A nanobody against a cupin barrel protein

The target was a Cupin 2 conserved barrel domain protein from the FCB group of bacteria, possibly a single domain of the full protein.

Target sequence: MDDVQVSAWKALPVVEPAPGMARRLMSGKQAMLAWFEFEPGARVPWHRHENEQFTYVLQGRLRLRIGEEPSREVVLAAGDVVCIPANVPHEAEALEATVSLDVFSPPRQDWLS

Starting nanobody (VHH): EVQLVESGGGLVQPGGSLTLSCAASGFTFSDYAMAWYRQAPGKKRELVAGVFTTGGKIYMDSVKGRFTISRDNAKNSVYLQMNSLRAEDTAVYYCAAFKWLEAFNKNPYWGQGTLVTVSS

Backbone model:
Amino acid sequence: MDDVQVSAWKALPVVEPAPGMARRLMSGKQAMLAWFEFEPGARVPWHRHENEQFTYVLQGRLRLRIGEEPSREVVLAAGDVVCIPANVPHEAEALEATVSLDVFSPPRQDWLS
Amino acid sequence: EVQLVESGGGLVQPGGSLTLSCAASGFTFSDYAMAWYRQAPGKKRELVAGVFTTGGKIYMDSVKGRFTISRDNAKNSVYLQMNSLRAEDTAVYYCAAFKWLEAFNKNPYWGQGTLVTVSS
């Protein structure tokens, strides 16, 4: 009971981690949800992290480049999902106004403090 | 110490042009996405334009075709060329620096702002 969290995305604090990008979070102990809103052209730069990541696009179109050998490019439209394994580098670009939900396990500790 | 110092603001007539500059110090400039934001009196601060480390650019719709953002990594500077200025562009303009891989703090760095007034 002490760890139950109930909210709505619009009620959670917003952070702008890059130009044209808004992020909201809800984190449990073993997983984190991140709600992203992208203006057209907003970019997540090439990076990697130890967290396994799922990205689900709710609206819009998000282009991703994933991995080094092989590298692959995918475009996610509404309803599409990807799993990016731990430590696999990736980048993203919103091809239009986009809303996505990311899941991280374990939680992104760099975003919590 | 991180510093972002804006310059180039002033009074200009509608249809005129200004170039804003932002000189950066205290961090590795090429690692940061850079952006211009603006805040008019009584309004929320809003993105105007951004330039990513790879050179990609983003613009708000109302400034596309009129404003151009650019960066010069050798001079640690970012610029905003503003053409065809309108009264609605009147605001304090802020330079901001963003680094995606920040381990502890996701807040951008901000400059102090430079005032742009578009008036007859």
């Amino acid at each position: 009971m002490d760890d139950v969290q109930v909210s709505a995305w619009k009620a959670l604090p917003v952070v702008e981690p890059a130009p044209g990008m808004a992020r909201r979070l809800m984190s449990g102990k073993q997983a984190m949800l991140a709600w992203f809103e992208f203006e057209p052209g907003a970019r997540v730069p090439w990076h990697r992290h130890e967290n396994e990541q799922f990205t689900y696009v709710l609206q819009g179109r998000l282009r991703l480049r994933i991995g080094e050998e092989p590298s692959r490019e995918v475009v996610l439209a509404a309803g599409d999902v990807v799993c990016i394994p731990a430590n696999v580098p990736h980048e993203a670009e919103a091809l239009e106004a986009t809303v996505s939900l990311d899941v991280f396990s374990p939680p992104r500790q760099d975003w919590l403090s | 110490e991180v510093q972002l110092v804006e310059s180039g603001g002033g009074l200009v007539q509608p249809g005129g042009s200004l170039t804003l500059s932002c000189a950066a110090s205290g961090f590795t400039f090429s690692d940061y996405a850079m952006a211009w934001y603006r805040q008019a009196p009584g309004k929320k601060r809003e993105l105007v334009a951004g330039v990513f480390t790879t050179g990609g650019k983003i613009y708000m719709d109302s400034v596309k075709g009129r404003f151009t953002i650019s960066r010069d990594n050798a001079k640690n500077s970012v610029y905003l060329q503003m053409n065809s200025l309108r009264a609605e562009d009147t605001a304090v303009y802020y330079c901001a620096a963003f680094k995606w891989l920040e381990a502890f703090n996701k807040n951008p760095y901000w400059g102090q702002g430079t005032l742009v007034t578009v008036s007859s």

The site centred on the target loop from E16 to G20 and the stretch from P40 to H47, with M21, F36, R108 and the helical residues D110 and W111 completing it. Residues are numbered sequentially along each chain, not by an antibody scheme. All structures and outcomes here were computed by a structure prediction model, and real binding may differ.

In the starting design, binder residues A33, A35, L47, F52 and F98 surrounded target P19, while framework Y37 hydrogen-bonded to target E16. W100 in CDR3 lay across a largely nonpolar patch that included target M21, F36 and V44. Each mutant was made from the best design so far, the incumbent, and compared with it.

The first mutant, G56L with K57T in CDR2, was predicted to improve binding. Glycine had only grazed target R43, whereas leucine packed against it. Position 57 had no steady contact before or after. Elsewhere, binder Y37 gained a hydrogen bond to the backbone of target G20, and CDR3 rearranged its packing. Covering the arginine may have helped, but neither edit was tested alone. Both were carried forward.

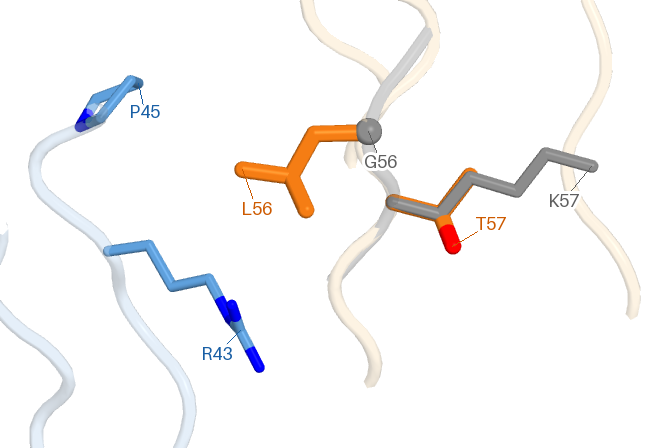
G56L and K57T near target R43 and P45, with the old binder laid onto the new pose; old side chains are gray, new ones orange and target residues blue. Throughout, dashed lines are the polar contacts of just the one model drawn; the text goes by what most predictions agree on, which may be fewer bonds.

With A35S in CDR1 and Y59I in CDR2, computed binding went down sharply, and the model could not place the binder reliably. A35 had rested against target P19, while Y59 had no steady partner. A hydroxyl may be unwelcome beside the nonpolar proline ring, although an indirect effect of Y59I could not be excluded.

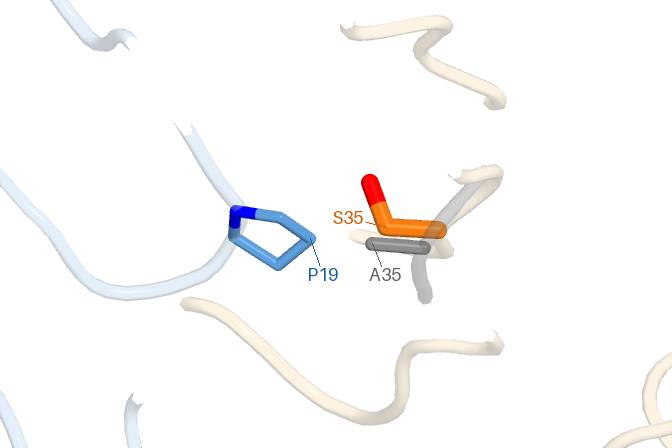
A35S beside target P19.

Y59W and N105V together came out far behind in the prediction. Position 59 still made no lasting contact. In CDR3, N105 had hydrogen-bonded to target R23 and to the backbone of target W111, and had packed against that tryptophan. Valine, whose side chain cannot form such bonds, only skimmed the area, and binder F104 lost its packing on target P17 and M21. The missing amide was a likely cause.

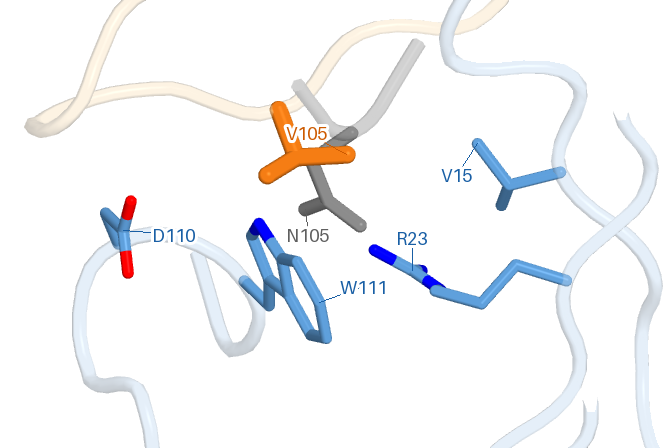
N105V among target V15, R23, D110 and W111.

The CDR3 pair F98I and N105L brought a large predicted loss and left the pose uncertain. F98 had lain along the target loop from E16 to P19, a span that a branched isoleucine would probably cover less well than a flat ring. Leucine also removed the hydrogen-bonding amide at 105, so either edit could have been responsible.

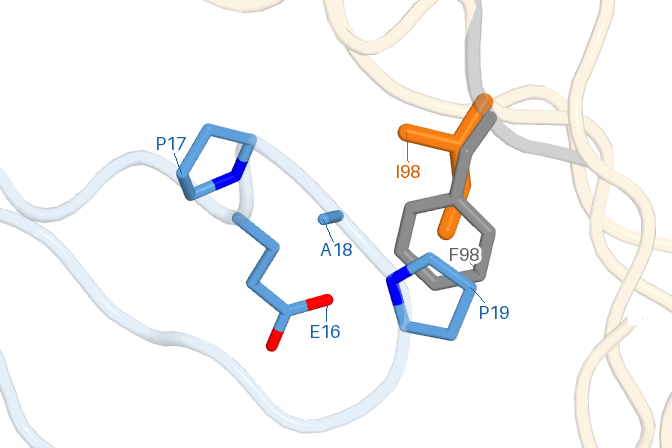
F98I with target E16, P17, A18 and P19.

F52W in CDR2 and P108R in CDR3 were predicted to impair binding severely, and no dependable pose emerged. F52 had sat against target P19, R43 and P45, and binder P108 against target E16. The larger indole may not have fitted, or replacing the proline may have loosened CDR3.

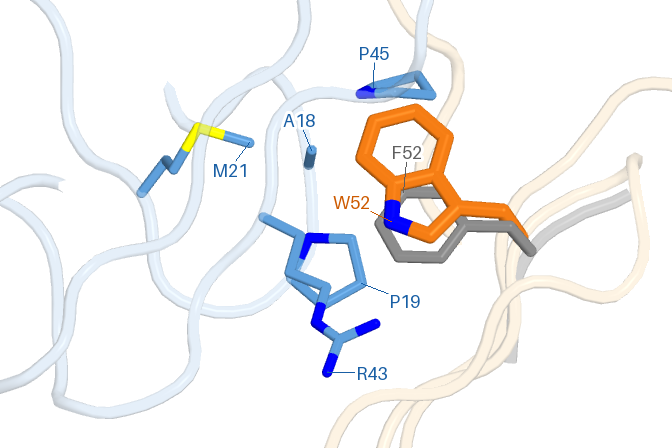
F52W with target A18, P19, M21, R43 and P45.

The mutant carrying I58V in CDR2 and E102G in CDR3 fell far behind the incumbent in the prediction, with no trustworthy placement. I58 had touched target P19 and R43, and valine offered one carbon fewer to reach them. E102 had no steady contact, but a glycine there could have made the loop too flexible.

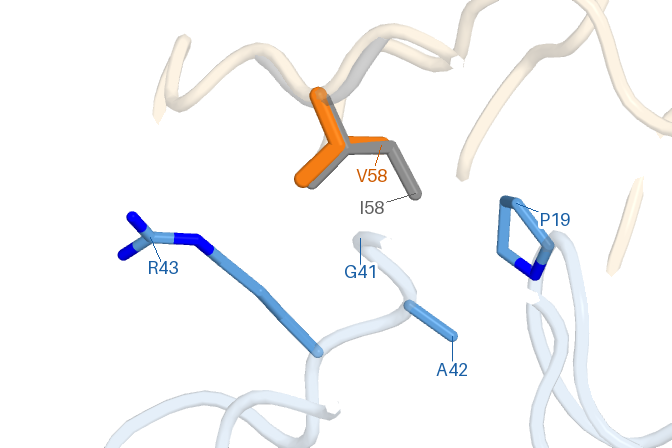
I58V laid onto the incumbent's pose, near target P19, G41, A42 and R43.

W100F and K106S, both in CDR3, left computed binding about the same, and the incumbent stayed. The tryptophan had packed against target A18, V44 and P45, whereas phenylalanine held no steady contact. Serine at 106 brushed target V15, E16 and P17 just as lysine had. The tryptophan's packing thus seemed to matter less in this design than its size suggested, unless the serine offset its loss.

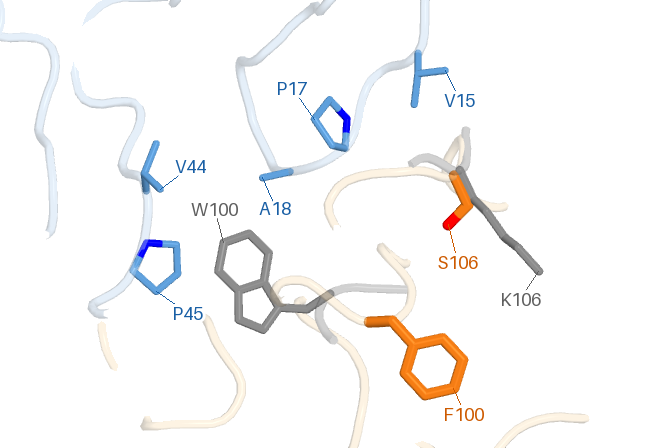
W100F and K106S with target V15, P17, A18, V44 and P45.

Combining F98Y with N107H in CDR3 gave a predicted loss. Tyrosine kept most of the phenylalanine's contacts but lost target P17. N107 had hydrogen-bonded to the backbone of target E16, whereas histidine merely approached target V14. Binder F104 and N105 lost packing too, which suggested a disturbance spreading along the loop.

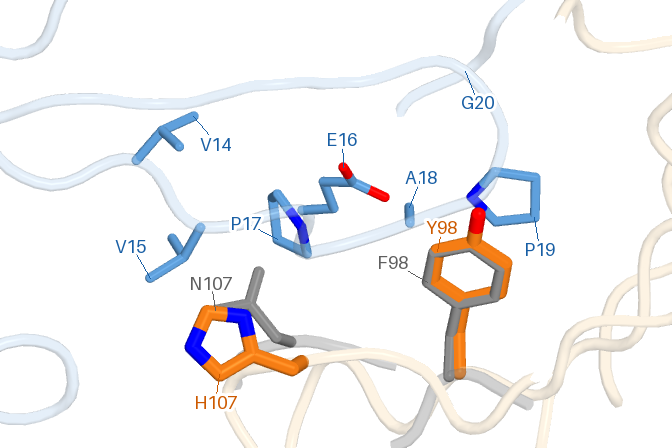
F98Y and N107H along target residues V14 to G20.

Computed binding dropped steeply with F52N and N107F, and the model settled on no clear pose. The first edit put a small polar group where a ring had met target P19, R43 and P45. The second put a ring where an amide had bonded to the target backbone. Each plausibly mismatched its surroundings, but their effects could not be separated.

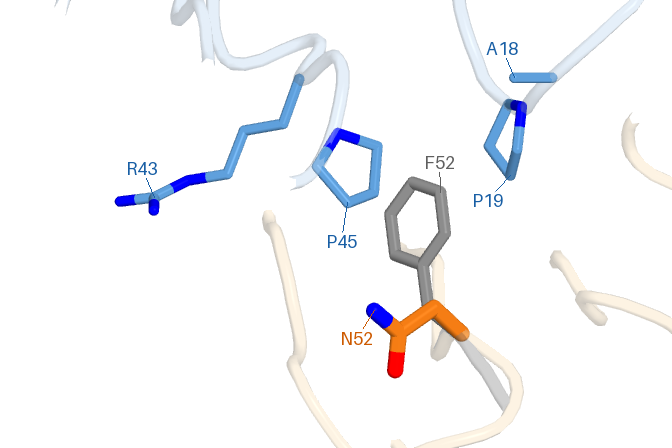
F52N laid onto the incumbent's pose, near target A18, P19, R43 and P45.

F104Y with N107Y, in CDR3, was predicted to impair binding greatly. F104 had packed against target P17, A18, M21 and W111, and its backbone had hydrogen-bonded to target R23. Tyrosine kept none of these steadily. Y107 lost the bond to the target E16 backbone, and binder N105 lost its own to target R23. The two larger side chains may have pushed this part of CDR3 out of position.

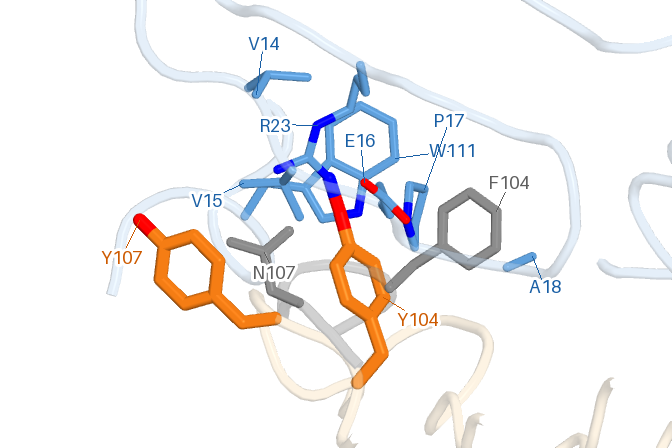
F104Y and N107Y with target V14 to A18, R23 and W111.

The single edit E102P produced a large predicted loss, with no reliable pose. Because the glutamate had no steady target contact, lost contacts did not explain the result. Proline restricts the backbone and removes its amide hydrogen, so a change in the shape of CDR3 was a reasonable inference.

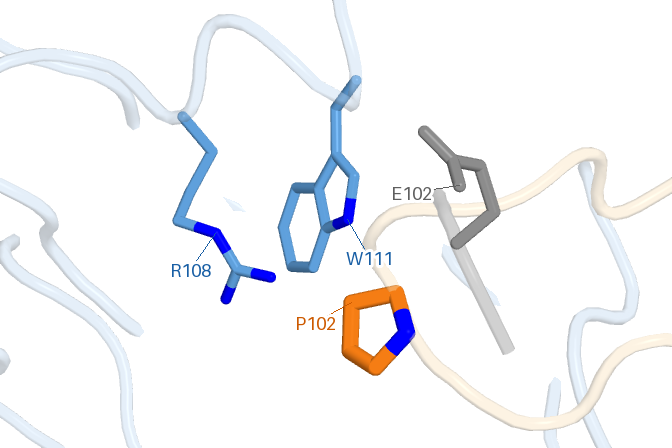
E102P laid onto the incumbent's pose, near target R108 and W111.

A mutant with L56V and N107R came out far behind in the prediction. Valine still lay against target R43, but arginine found no steady partner in place of the asparagine's bond to the target E16 backbone. Binder F104 also slipped off target P17 and M21. The contacts pointed more to position 107 than to 56, without proving it.

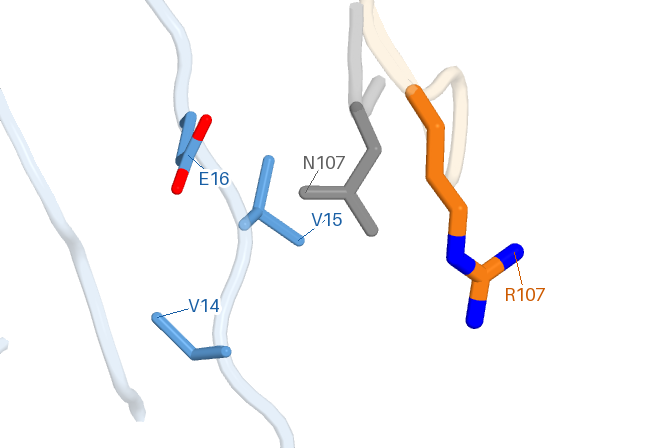
N107R near target V14, V15 and E16.

For A103Y and K106E in CDR3, computed binding went far down and the binder's placement became doubtful. The backbone of A103 had hydrogen-bonded to target W111, a close approach that a tyrosine might obstruct. K106 had been in glancing contact with target E16, which a glutamate might repel.

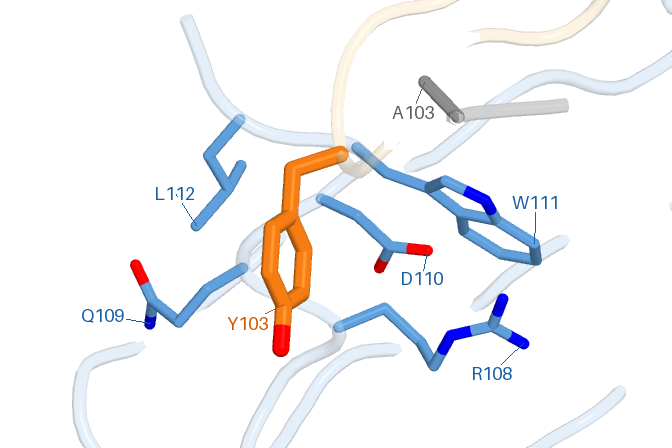
A103Y laid onto the incumbent's pose, beside target R108 to L112.

F104G, made alone, came out ahead in the prediction and became the incumbent. Glycine gave up the ring's packing against target P17, A18, M21 and W111, yet kept the backbone hydrogen bond to target R23. Binder N107 gained a hydrogen bond to the backbone of target V14. Less bulk or greater backbone freedom may have let CDR3 settle more comfortably, a reading consistent with the poor showing of the mutant that had tyrosine here. A side chain can make many contacts and still cost more than it contributes.

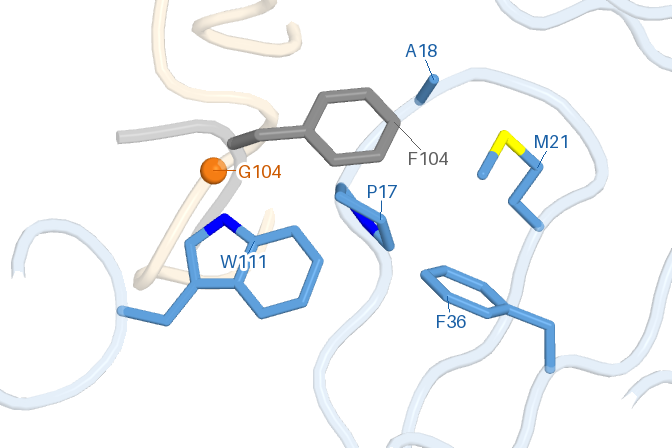
F104G with target P17, A18, M21, F36 and W111.

The CDR2 edits T54D and L56G yielded a predicted gain, and both were kept. T54 had made no steady contact, whereas aspartate packed against target R43 and formed a salt bridge with it. Position 56, a glycine again, only grazed that arginine. The pose shifted, with binder Y37 moving its hydrogen bond from the target G20 backbone to E16, and binder F52 trading target P45 for A42. Pairing with the arginine's charge may have served better than covering it with leucine, though the two edits were not separated.

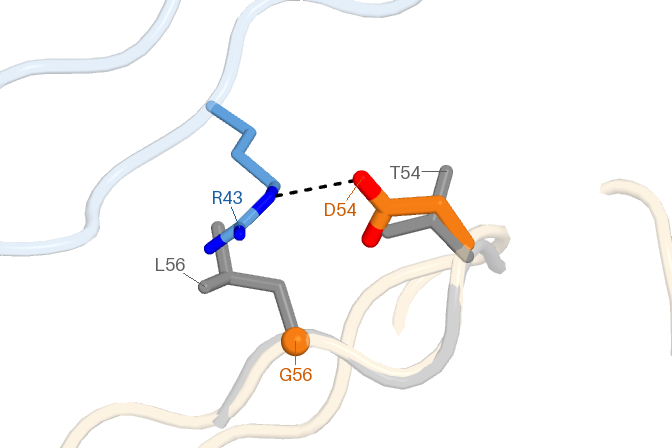
T54D and L56G beside target R43, with the old binder laid onto the new pose.

E102P, made on this new incumbent, was again predicted to impair binding severely. Proline made only marginal contact with target R108, D110 and W111. Binder Y37 lost its hydrogen bond to target E16, and binder N107 moved its bond from the backbone of target P17 to that of E16. Such effects at a distance fitted the idea that proline distorted the loop.

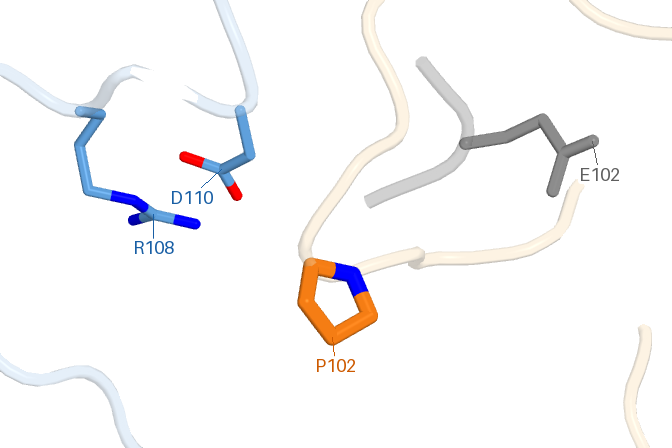
E102P near target R108 and D110, with the old binder laid onto the new pose.

The best design of the series differed from the start by T54D, K57T and F104G, position 56 having returned to glycine. It came out far ahead of the start in the prediction, and its interface was modelled with confidence.

Best design: EVQLVESGGGLVQPGGSLTLSCAASGFTFSDYAMAWYRQAPGKKRELVAGVFTDGGTIYMDSVKGRFTISRDNAKNSVYLQMNSLRAEDTAVYYCAAFKWLEAGNKNPYWGQGTLVTVSS

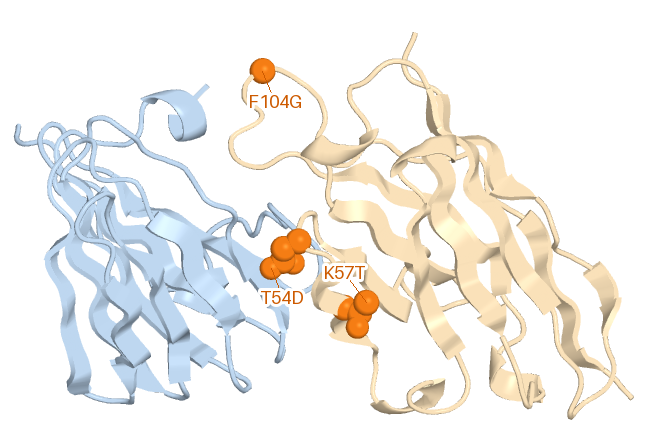
The whole final complex, with the target pale blue, the binder pale orange and the side chains that differ from the start as orange spheres.

Against this target, the predictions favored a nonpolar enclosure for P19, built from small binder side chains at 33 and 35, aliphatic ones at 47 and 58, and phenylalanines at 52 and 98. Around it they favored matched polar partners: binder D54 for target R43, Y37 for target E16, and asparagine at 107 for the target backbone near P17. Binder W100 covered the neighboring nonpolar patch, although one mutant with phenylalanine there fared about as well.

In the rest of CDR3, the predictions preferred glycine to an aromatic ring at 104, and favored keeping A103 and N105. The clearest thing to avoid was proline at 102. Replacing either asparagine at 105 or 107, or altering the size or polarity of the side chains around target P19, also went with predicted losses, though always in mutants that carried a second edit.